User: How can an antibody grip a site where exposed hydrophobic side chains lie among charged ones? The target is a Mutator family transposase from Streptomyces, possibly a single domain of it.

Target: MADKVREDDAIRGVVERLTSAFSATHSPADVEAAVAKTHASFMDRPVREFVPVLVERKARALLSESSG

Starting Fv: VH: QVQLVQSGAEVKKPGSSVKVSCKASGGISDNSFFGWVRQAPGQGLEWVGSVFPTYGVTNYARKFQGRVTITADKSSNIAYMELTSLRFEDTAVYYCARSELRIDDETDYVYALGFRVWGQGTTVTVSS VL: QSALTQPPSASGSPGQSVTISCTGTYNDIGNRGGASWYQQHAGKVPKLMIFEVNKRPSGVPDRFSGSKSGNTASLTVSGLQAEDEADYYCSSYDLKRGTWVFGGGTKLTVL

Structure prediction before any mutation:
């Protein structure tokens, strides 16, 4: 339970950073959707420690492709 | 070059707490994480826990769960380890150490690269 | 007790090779990240010698090499020198538990 709350907080931080980084090309809603989609793809991973860095990396790639 | 500088030696009574700091001179990158490893006199290395500062994610060895809190402040480049309810067996040198991740984007496999940079150690002595 | 099993001691003469073993499980040593190895001289901080099974950080001489077979990693020190006398620890990241684990250490004596 506490680990899920910490992971959710980390993912919110990912959304905040990517919203700022892609503000010129994507809405906050677009960023949230990309992060949520990416986060869902890691739900079956047993070790959760690195999920936020993987999510940020993948979501950034998705947003970069759609902006350019 | 990255250096890790730890706070000075501590003498503590059983039942008290200690908070050790670790400052990273080169800053904290998004892929960096910090581990705390202790070594009791004449004993081996024992992992205590880690923090991934950018994401606020922590992980602790089972034996320390409930007694240890590891934090990091990315803006100041300082990591902390607080150990509570100290026992005589907690007498040890406590090292902070930095590792990094390598990620294979095709497989999403995460490699933790081992602890490449070590602080000088902080001696914590628990005595009555 | 250690999650990874190392012999408590090893020895060799100058110029010889010595191999130190480290046995774990498929979740740690047996995964793709494998083992790391640390050297610690008496009274000094540990130094990373090998990571990802067989990779050397910059500045580590190539007479230090690593390998693994199944769930057993090995550190080989060739051309043994007096300065190699130290404690050696293996370590791995357990992908099931999300924790680091260390071996109990091996005291290498150069005769």
């Amino acid at each position: 339970m506490a680990d899920k709350v910490r992971e959710d907080d980390a993912i919110r931080g990912v959304v905040e950073r990517l919203t700022s980084a892609f503000s010129a090309t994507h809405s906050p809603a677009d960023v949230e959707a990309a992060v949520a989609k990416t986060h869902a793809s890691f739900m079956d991973r047993p070790v959760r420690e690195f999920v936020p860095v993987l999510v940020e990396r993948k979501a950034r790639a998705l947003l970069s492709e759609s902006s350019g | 070059q990255v250096q890790l500088v730890q706070s000075g030696a501590e003498v503590k009574k059983p039942g008290s707490s200690v908070k050790v700091s670790c400052k990273a001179s080169g800053g904290i990158s998004d892929n960096s994480f910090f581990g705390w490893v202790r070594q009791a006199p004449g004993q081996g290395l024992e992992w205590v826990g880690s923090v991934f500062p950018t994401y606020g994610v922590t992980n602790y060895a089972r034996k320390f769960q409930g007694r240890v809190t590891i934090t990091a402040d990315k803006s100041s480049n300082i990591a902390y380890m607080e150990l509570t309810s100290l026992r005589f067996e907690d007498t040890a040198v406590y090292y902070c150490a930095r590792s990094e991740l390598r990620i294979d984007d095709e497989t999403d496999y995460v490699y933790a690269l081992g602890f490449r940079v070590w602080g000088q150690g902080t001696t914590v002595t628990v005595s009555s | 007790q250690s999650a990874l099993t190392q012999p408590p001691s090893a020895s060799g003469s100058p110029g010889q090779s010595v191999t130190i073993s480290c046995t774990g499980t498929y979740n740690d040593i047996g995964n793709r990240g494998g083992a790391s190895w640390y050297q610690q001289h008496a009274g000094k901080v540990p130094k990373l010698m090998i990571f990802e099974v067989n990779k050397r950080p910059s500045g580590v001489p190539d007479r230090f090499s690593g390998s693994k077979s199944g769930n057993t990693a090995s550190l080989t020190v060739s051309g043994l020198q007096a300065e190699d006398e130290a404690d050696y620890y293996c370590s791995s990241y357990d992908l099931k538990r999300g924790t680091w684990v260390f071996g109990g250490g091996t005291k290498l004596t150069v005769l």

Model: It has to cover nonpolar surface while leaving the charges either partnered or in water. Every structure and outcome here comes from comparing computed models, with nothing measured. Numbering is sequential along each chain; binder residues carry VH or VL, and unprefixed residues are the target's. Each round is compared with the baseline, the best design so far.

User: Would VL Y93F bind less well than the starting design?

Model: Yes, it is predicted to bind less well. The ring still lies against F50, but removing the hydroxyl costs a hydrogen bond to E49, and VH S50 loses its own. That carboxylate seems to need polar partners.

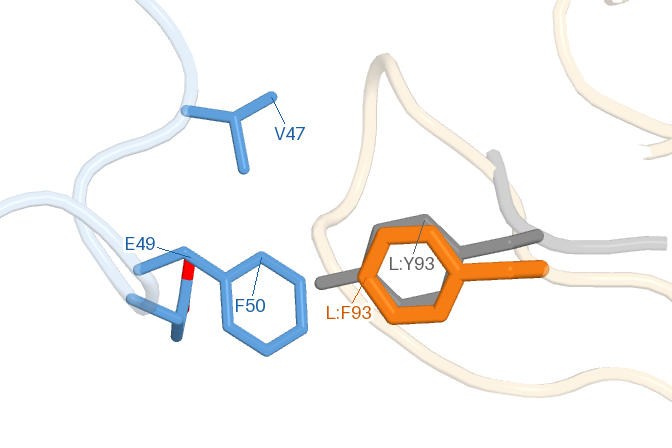
VL Y93F is shown with the old side chain gray, the new one orange, and target V47, E49 and F50 blue. Each close-up shows one of several predicted models, with close polar atoms joined by dashes; some don't hold up in repeat predictions, and the text doesn't count them.

User: A colleague thinks VH I103L, D105K and V110I with VL L95I would bind more poorly. Is that true?

Model: Yes, according to the prediction, which finds no reliable pose. VH D105 pairs with R57 in the baseline, so lysine might be repelled, but the reshaped hydrophobic side chains could also contribute.

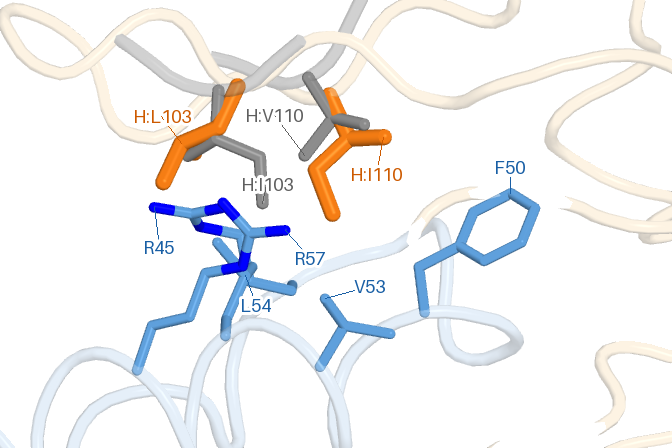
VH V110I and I103L appear with target F50, V53, L54 and R57.

User: How does VH T58V affect the bound state?

Model: The modelled bound state is destabilised. Valine is similar in size but can only rest against R6, where threonine forms a hydrogen bond. Losing that bond, along with the backbone bond between VH D105 and K58, may be the cost.

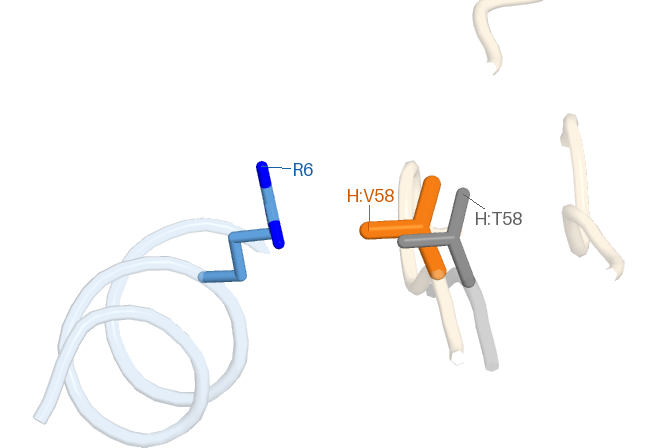
VH T58V appears with target R6.

User: Would VH F52E, I103E, D105Q and V110T make a stronger or weaker binder?

Model: Far weaker in the prediction, with no dependable pose. The side chains covering F50, V53 and L54 become charged or polar, and the partner of R57 loses its charge. Burying carboxylates against nonpolar surface is probably expensive.

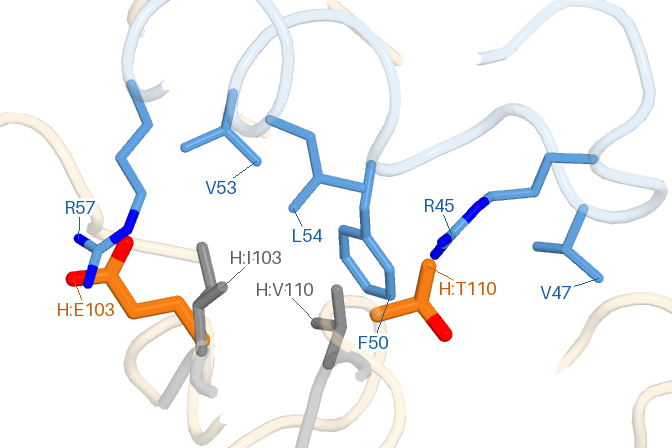
VH I103E and V110T are laid onto the earlier pose beside target F50, V53, L54 and R57.

User: Is VH Y55V and T58A with VL N31G and R32H predicted to be better?

Model: No, it is predicted far worse, and its placement is uncertain. The two VL positions have no steady contacts to lose. VH Y55 spans V14, P52 and V53 and bonds to E56, so its removal is a plausible cause, though not isolated.

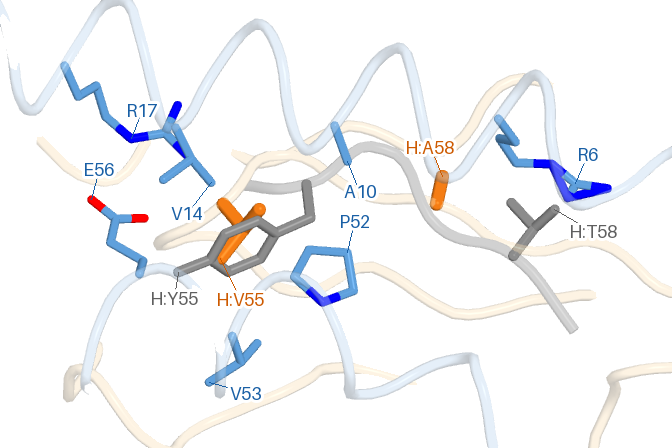
VH Y55V and T58A appear with target R6, V14, P52, V53 and E56.

User: Would VH A112P bind less well than the baseline?

Model: No, it is predicted to bind better and becomes the baseline. Alanine makes no lasting contact, whereas proline reaches F50, although VH I103 leaves L54. The ring adds nonpolar surface against the phenylalanine and may also stiffen CDR-H3.

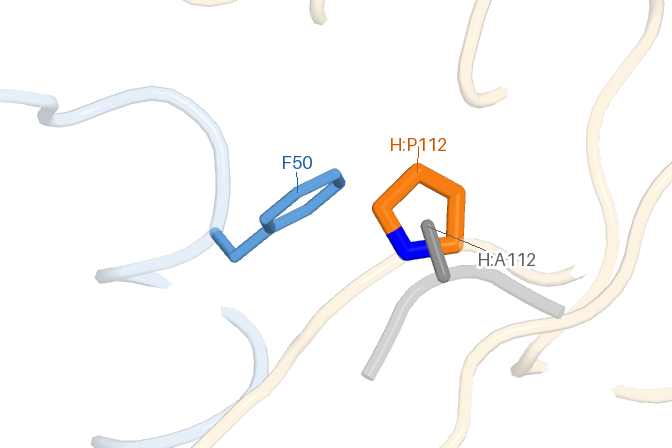
VH A112P appears with target F50.

User: My colleague expects poorer binding from VH T54L, N59R and D105W with VL G98N. Do you agree?

Model: Yes, computed binding is poorer. Leucine meets R17 and asparagine meets E49, while tryptophan trades the R57 salt bridge for contact with L54 and R57. Arginine pairs with D3 and E49 but approaches positive R6, and VL Y93 loses its E49 bond. These polar costs may outweigh the added packing.

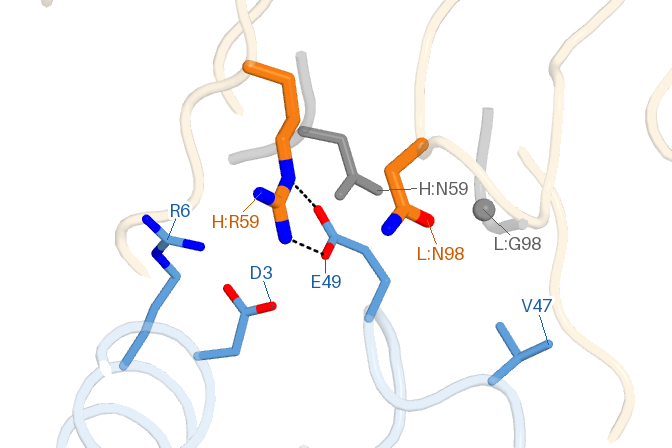
VH N59R and VL G98N appear with target D3, R6, V47 and E49.

User: What do VH Y55V, D108E, V110L and P112A do to the bound state?

Model: They greatly destabilise it in the model, leaving no trustworthy pose. The tyrosine and proline rings disappear, while side chains facing F42, F50 and L54 lengthen. Gaps and crowding are both possible.

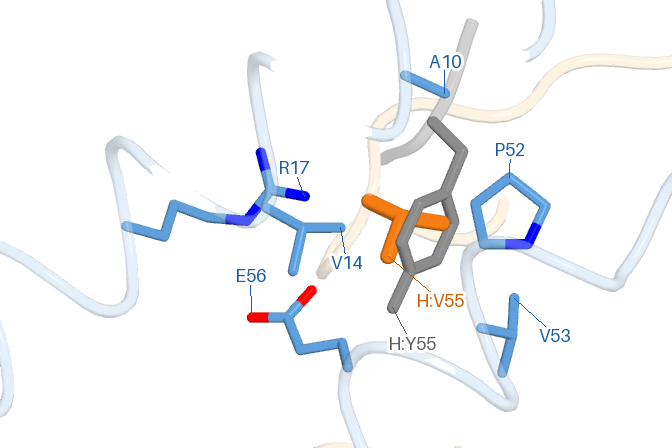
VH Y55V appears with target V14, P52, V53 and E56.

User: Would you call VL G98F stronger or weaker?

Model: Weaker, as predicted. The new CDR-L3 ring settles against V47 and E49, which glycine only grazes. Despite further gains elsewhere, VH Y55 leaves V14 and VH V57 leaves E49, suggesting that the bulk disturbs the seating of CDR-H2.

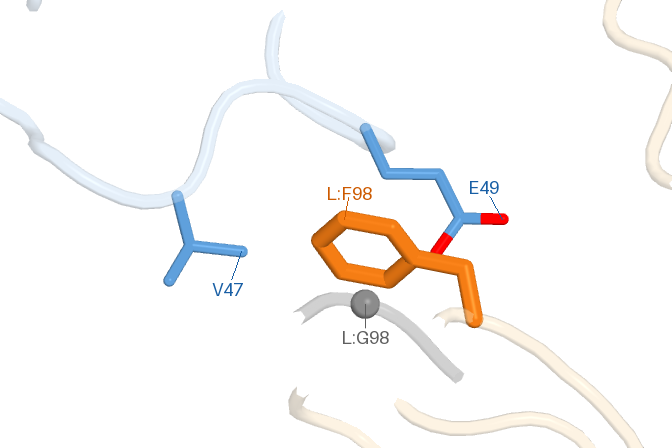
VL G98F appears with target V47 and E49.

User: Do VH N31I, Y55P, D105Y and V110D give a better binder?

Model: No, a worse one is predicted, in a shifted pose. Isoleucine reaches R57, proline keeps only P52 and V53, and the new tyrosine gives up a salt bridge to R57. Aspartate pairs with R45 instead of covering F50 and L54, and VH D108 loses contacts with F42, R45 and K58. New charge pairs apparently fail to compensate.

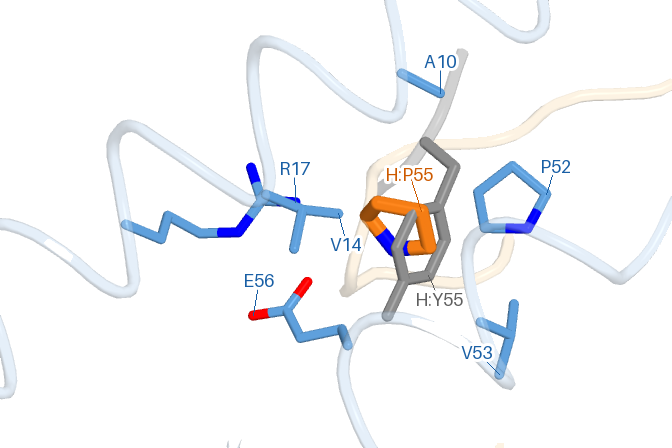
VH Y55P appears with target V14, P52, V53 and E56.

User: Would VH Y55F bind less well?

Model: Yes, it is expected to bind less well. Phenylalanine retains P52 and V53 and gains A10, but loses V14 and the hydrogen bond to E56. Only the hydroxyl differs, so it probably both bonds and positions the ring.

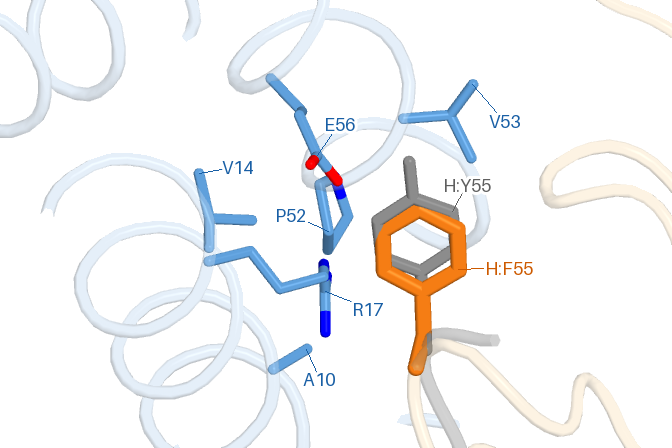
VH Y55F appears with target A10, V14, P52, V53 and E56.

User: Is VH F34I a poorer binder, as my colleague suspects?

Model: No, predicted binding is stronger, and the mutation is kept. Neither side chain at this CDR-H1 position steadily touches the target, but VH G56 gains a backbone hydrogen bond to R6. The smaller residue may let the neighbouring loop settle differently.

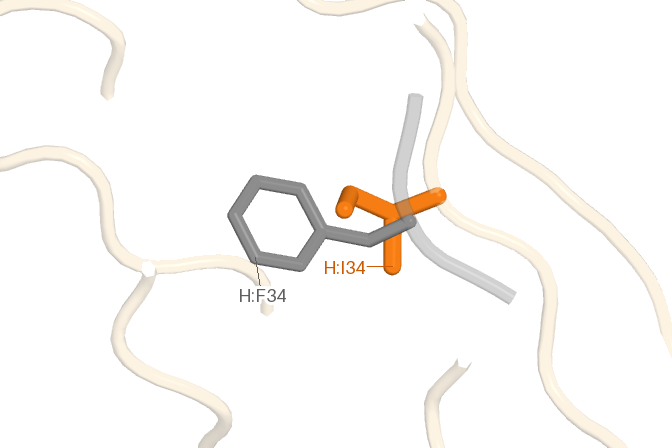
VH F34I is shown with no target residue close enough to draw.

User: How would you characterise the effect of VH T58A and D108M with VL V53D and R97V?

Model: The computed bound state is stabilised, and all four join the baseline. Methionine gives up the K58 salt bridge, keeps F42 and the backbone bond to R45, and adds L54, plausibly suiting this nonpolar patch. Alanine largely withdraws from R6 as VH V57 gains R6 and P52. VL D53 has no steady contact, and VL V97 only brushes V47. No single mutation can take the credit.

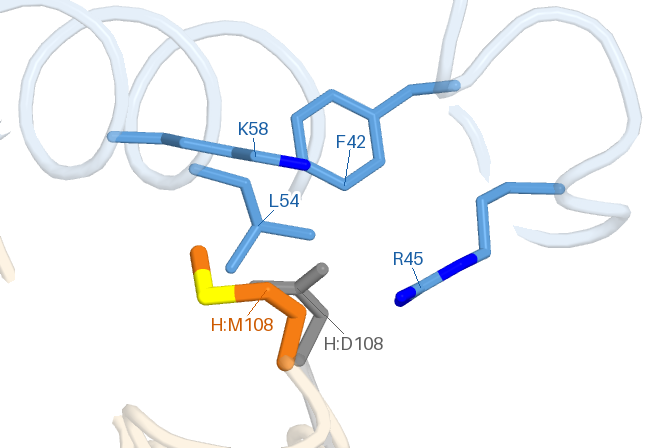
VH D108M appears with target F42, R45, L54 and K58.

User: With VH L101M, is the binder stronger or weaker?

Model: Much weaker, by prediction. Leucine touches F50 and V53, while methionine holds only F50. VH F52 also loses E49 and F50, and VH S50 loses its E49 bond. Branched leucine may brace this cluster in a way flexible methionine cannot.

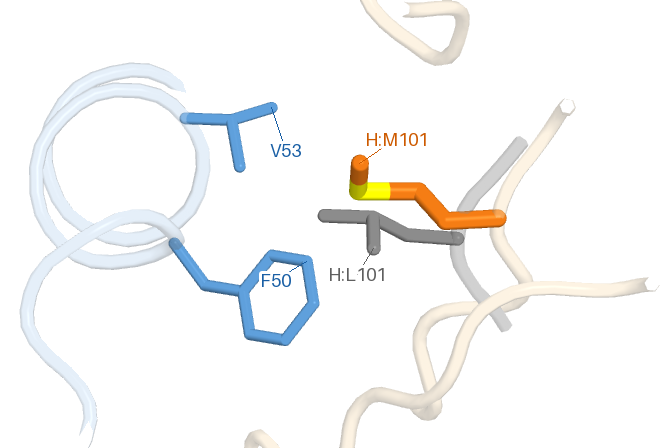
VH L101M appears with target F50 and V53.

User: Is VH T107I predicted to be the better binder?

Model: No, it is predicted worse. Either residue merely skims R45, so the local contacts do not explain it. Elsewhere, VH F52 loses E49 and VH V57 loses P52, hinting at an indirect effect.

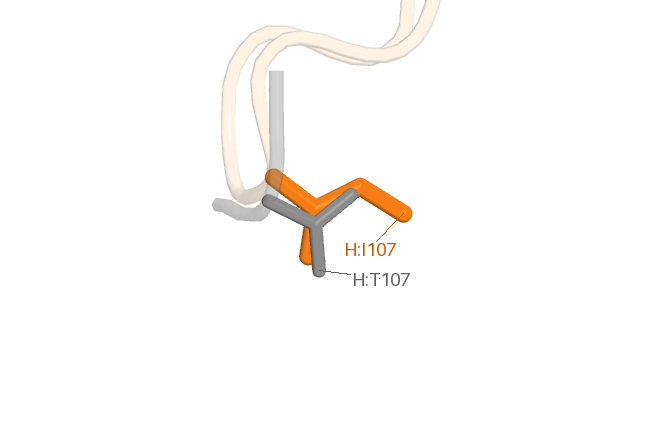
VH T107I is shown with no target residue within drawing range.

User: Would VH N31D bind less well than the baseline?

Model: No, it is predicted to bind about as well, and the baseline stays. Asparagine hardly reaches V53, whereas aspartate forms a salt bridge with R57. Lost packing by VH Y55 and VH V57 may cancel that gain.

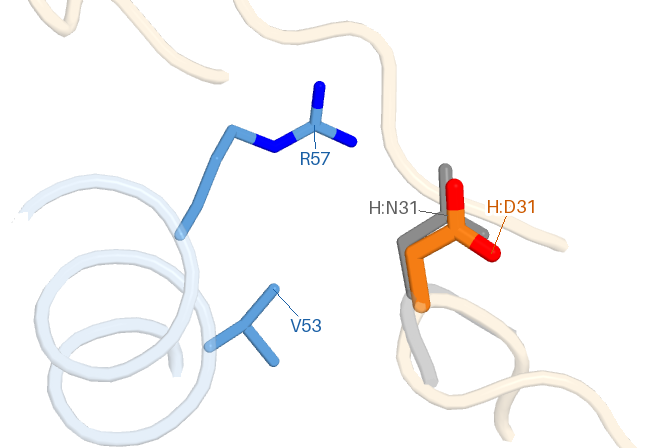
VH N31D appears with target V53 and R57.

User: My colleague thinks VH D30E, Y55A and I103V with VL G98T would weaken binding. Would they?

Model: Yes, modelled binding is far weaker, with no settled pose. Alanine removes the ring spanning A10, V14, P52, V53 and E56, and valine shortens the side chain against L54 and R57. These losses are likely contributors, though glutamate near E56 and threonine near E49 cannot be excluded.

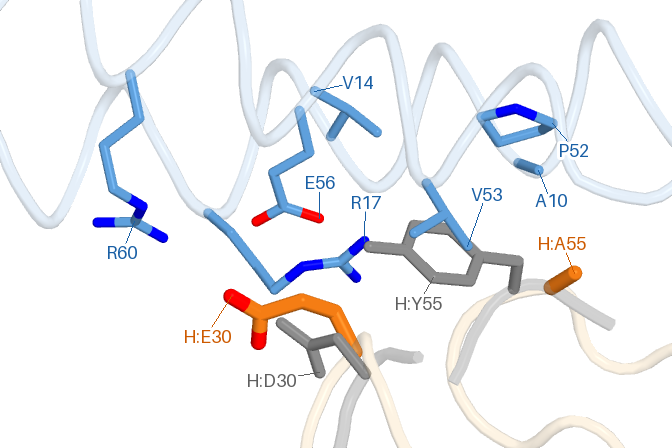
VH Y55A and D30E appear with target A10, V14, P52, V53, E56 and R60.

User: Which design is best overall?

Model: The one carrying VH F34I, T58A, D108M and A112P with VL V53D and R97V. It is predicted to bind far better than the start, with a confidently modelled interface.

Final Fv: VH: QVQLVQSGAEVKKPGSSVKVSCKASGGISDNSFIGWVRQAPGQGLEWVGSVFPTYGVANYARKFQGRVTITADKSSNIAYMELTSLRFEDTAVYYCARSELRIDDETMYVYPLGFRVWGQGTTVTVSS VL: QSALTQPPSASGSPGQSVTISCTGTYNDIGNRGGASWYQQHAGKVPKLMIFEDNKRPSGVPDRFSGSKSGNTASLTVSGLQAEDEADYYCSSYDLKVGTWVFGGGTKLTVL

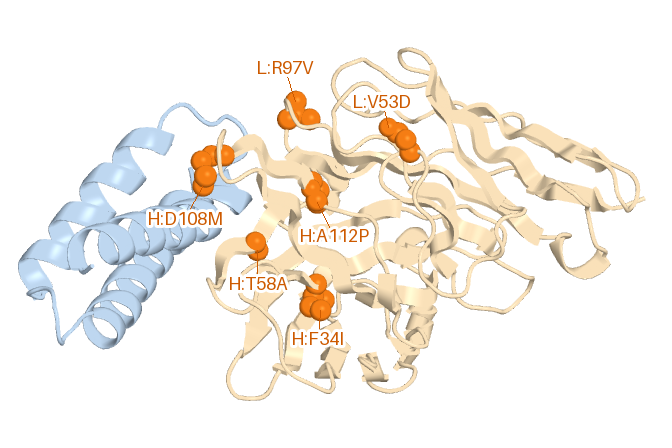
The final complex shows the target pale blue, the binder pale orange, and side chains that differ from the start as orange spheres.

User: What does this target want from a binder?

Model: The predictions favor closely fitted hydrophobic cover over F50, V53 and L54, supplied by VH F52, L101, I103, V110 and P112, with VH M108 extending it to F42. Shape matters: leucine is preferred to methionine at VH 101, and proline to alanine at VH 112. Away from the contacts, isoleucine is preferred to phenylalanine at VH 34.

Around that patch, they favor tyrosines that both pack and hydrogen bond, VH Y55 to E56 and VL Y93 to E49. Small polar VH S50 and N59 also serve E49, acidic VH D105 pairs with R57, and the VH G56 backbone meets R6.

They argue against removing either tyrosine hydroxyl, placing a large ring at VL 98 and, on the evidence of combined mutations, putting charges into the hydrophobic cover. An added contact or salt bridge is not expected to help if it unseats existing ones.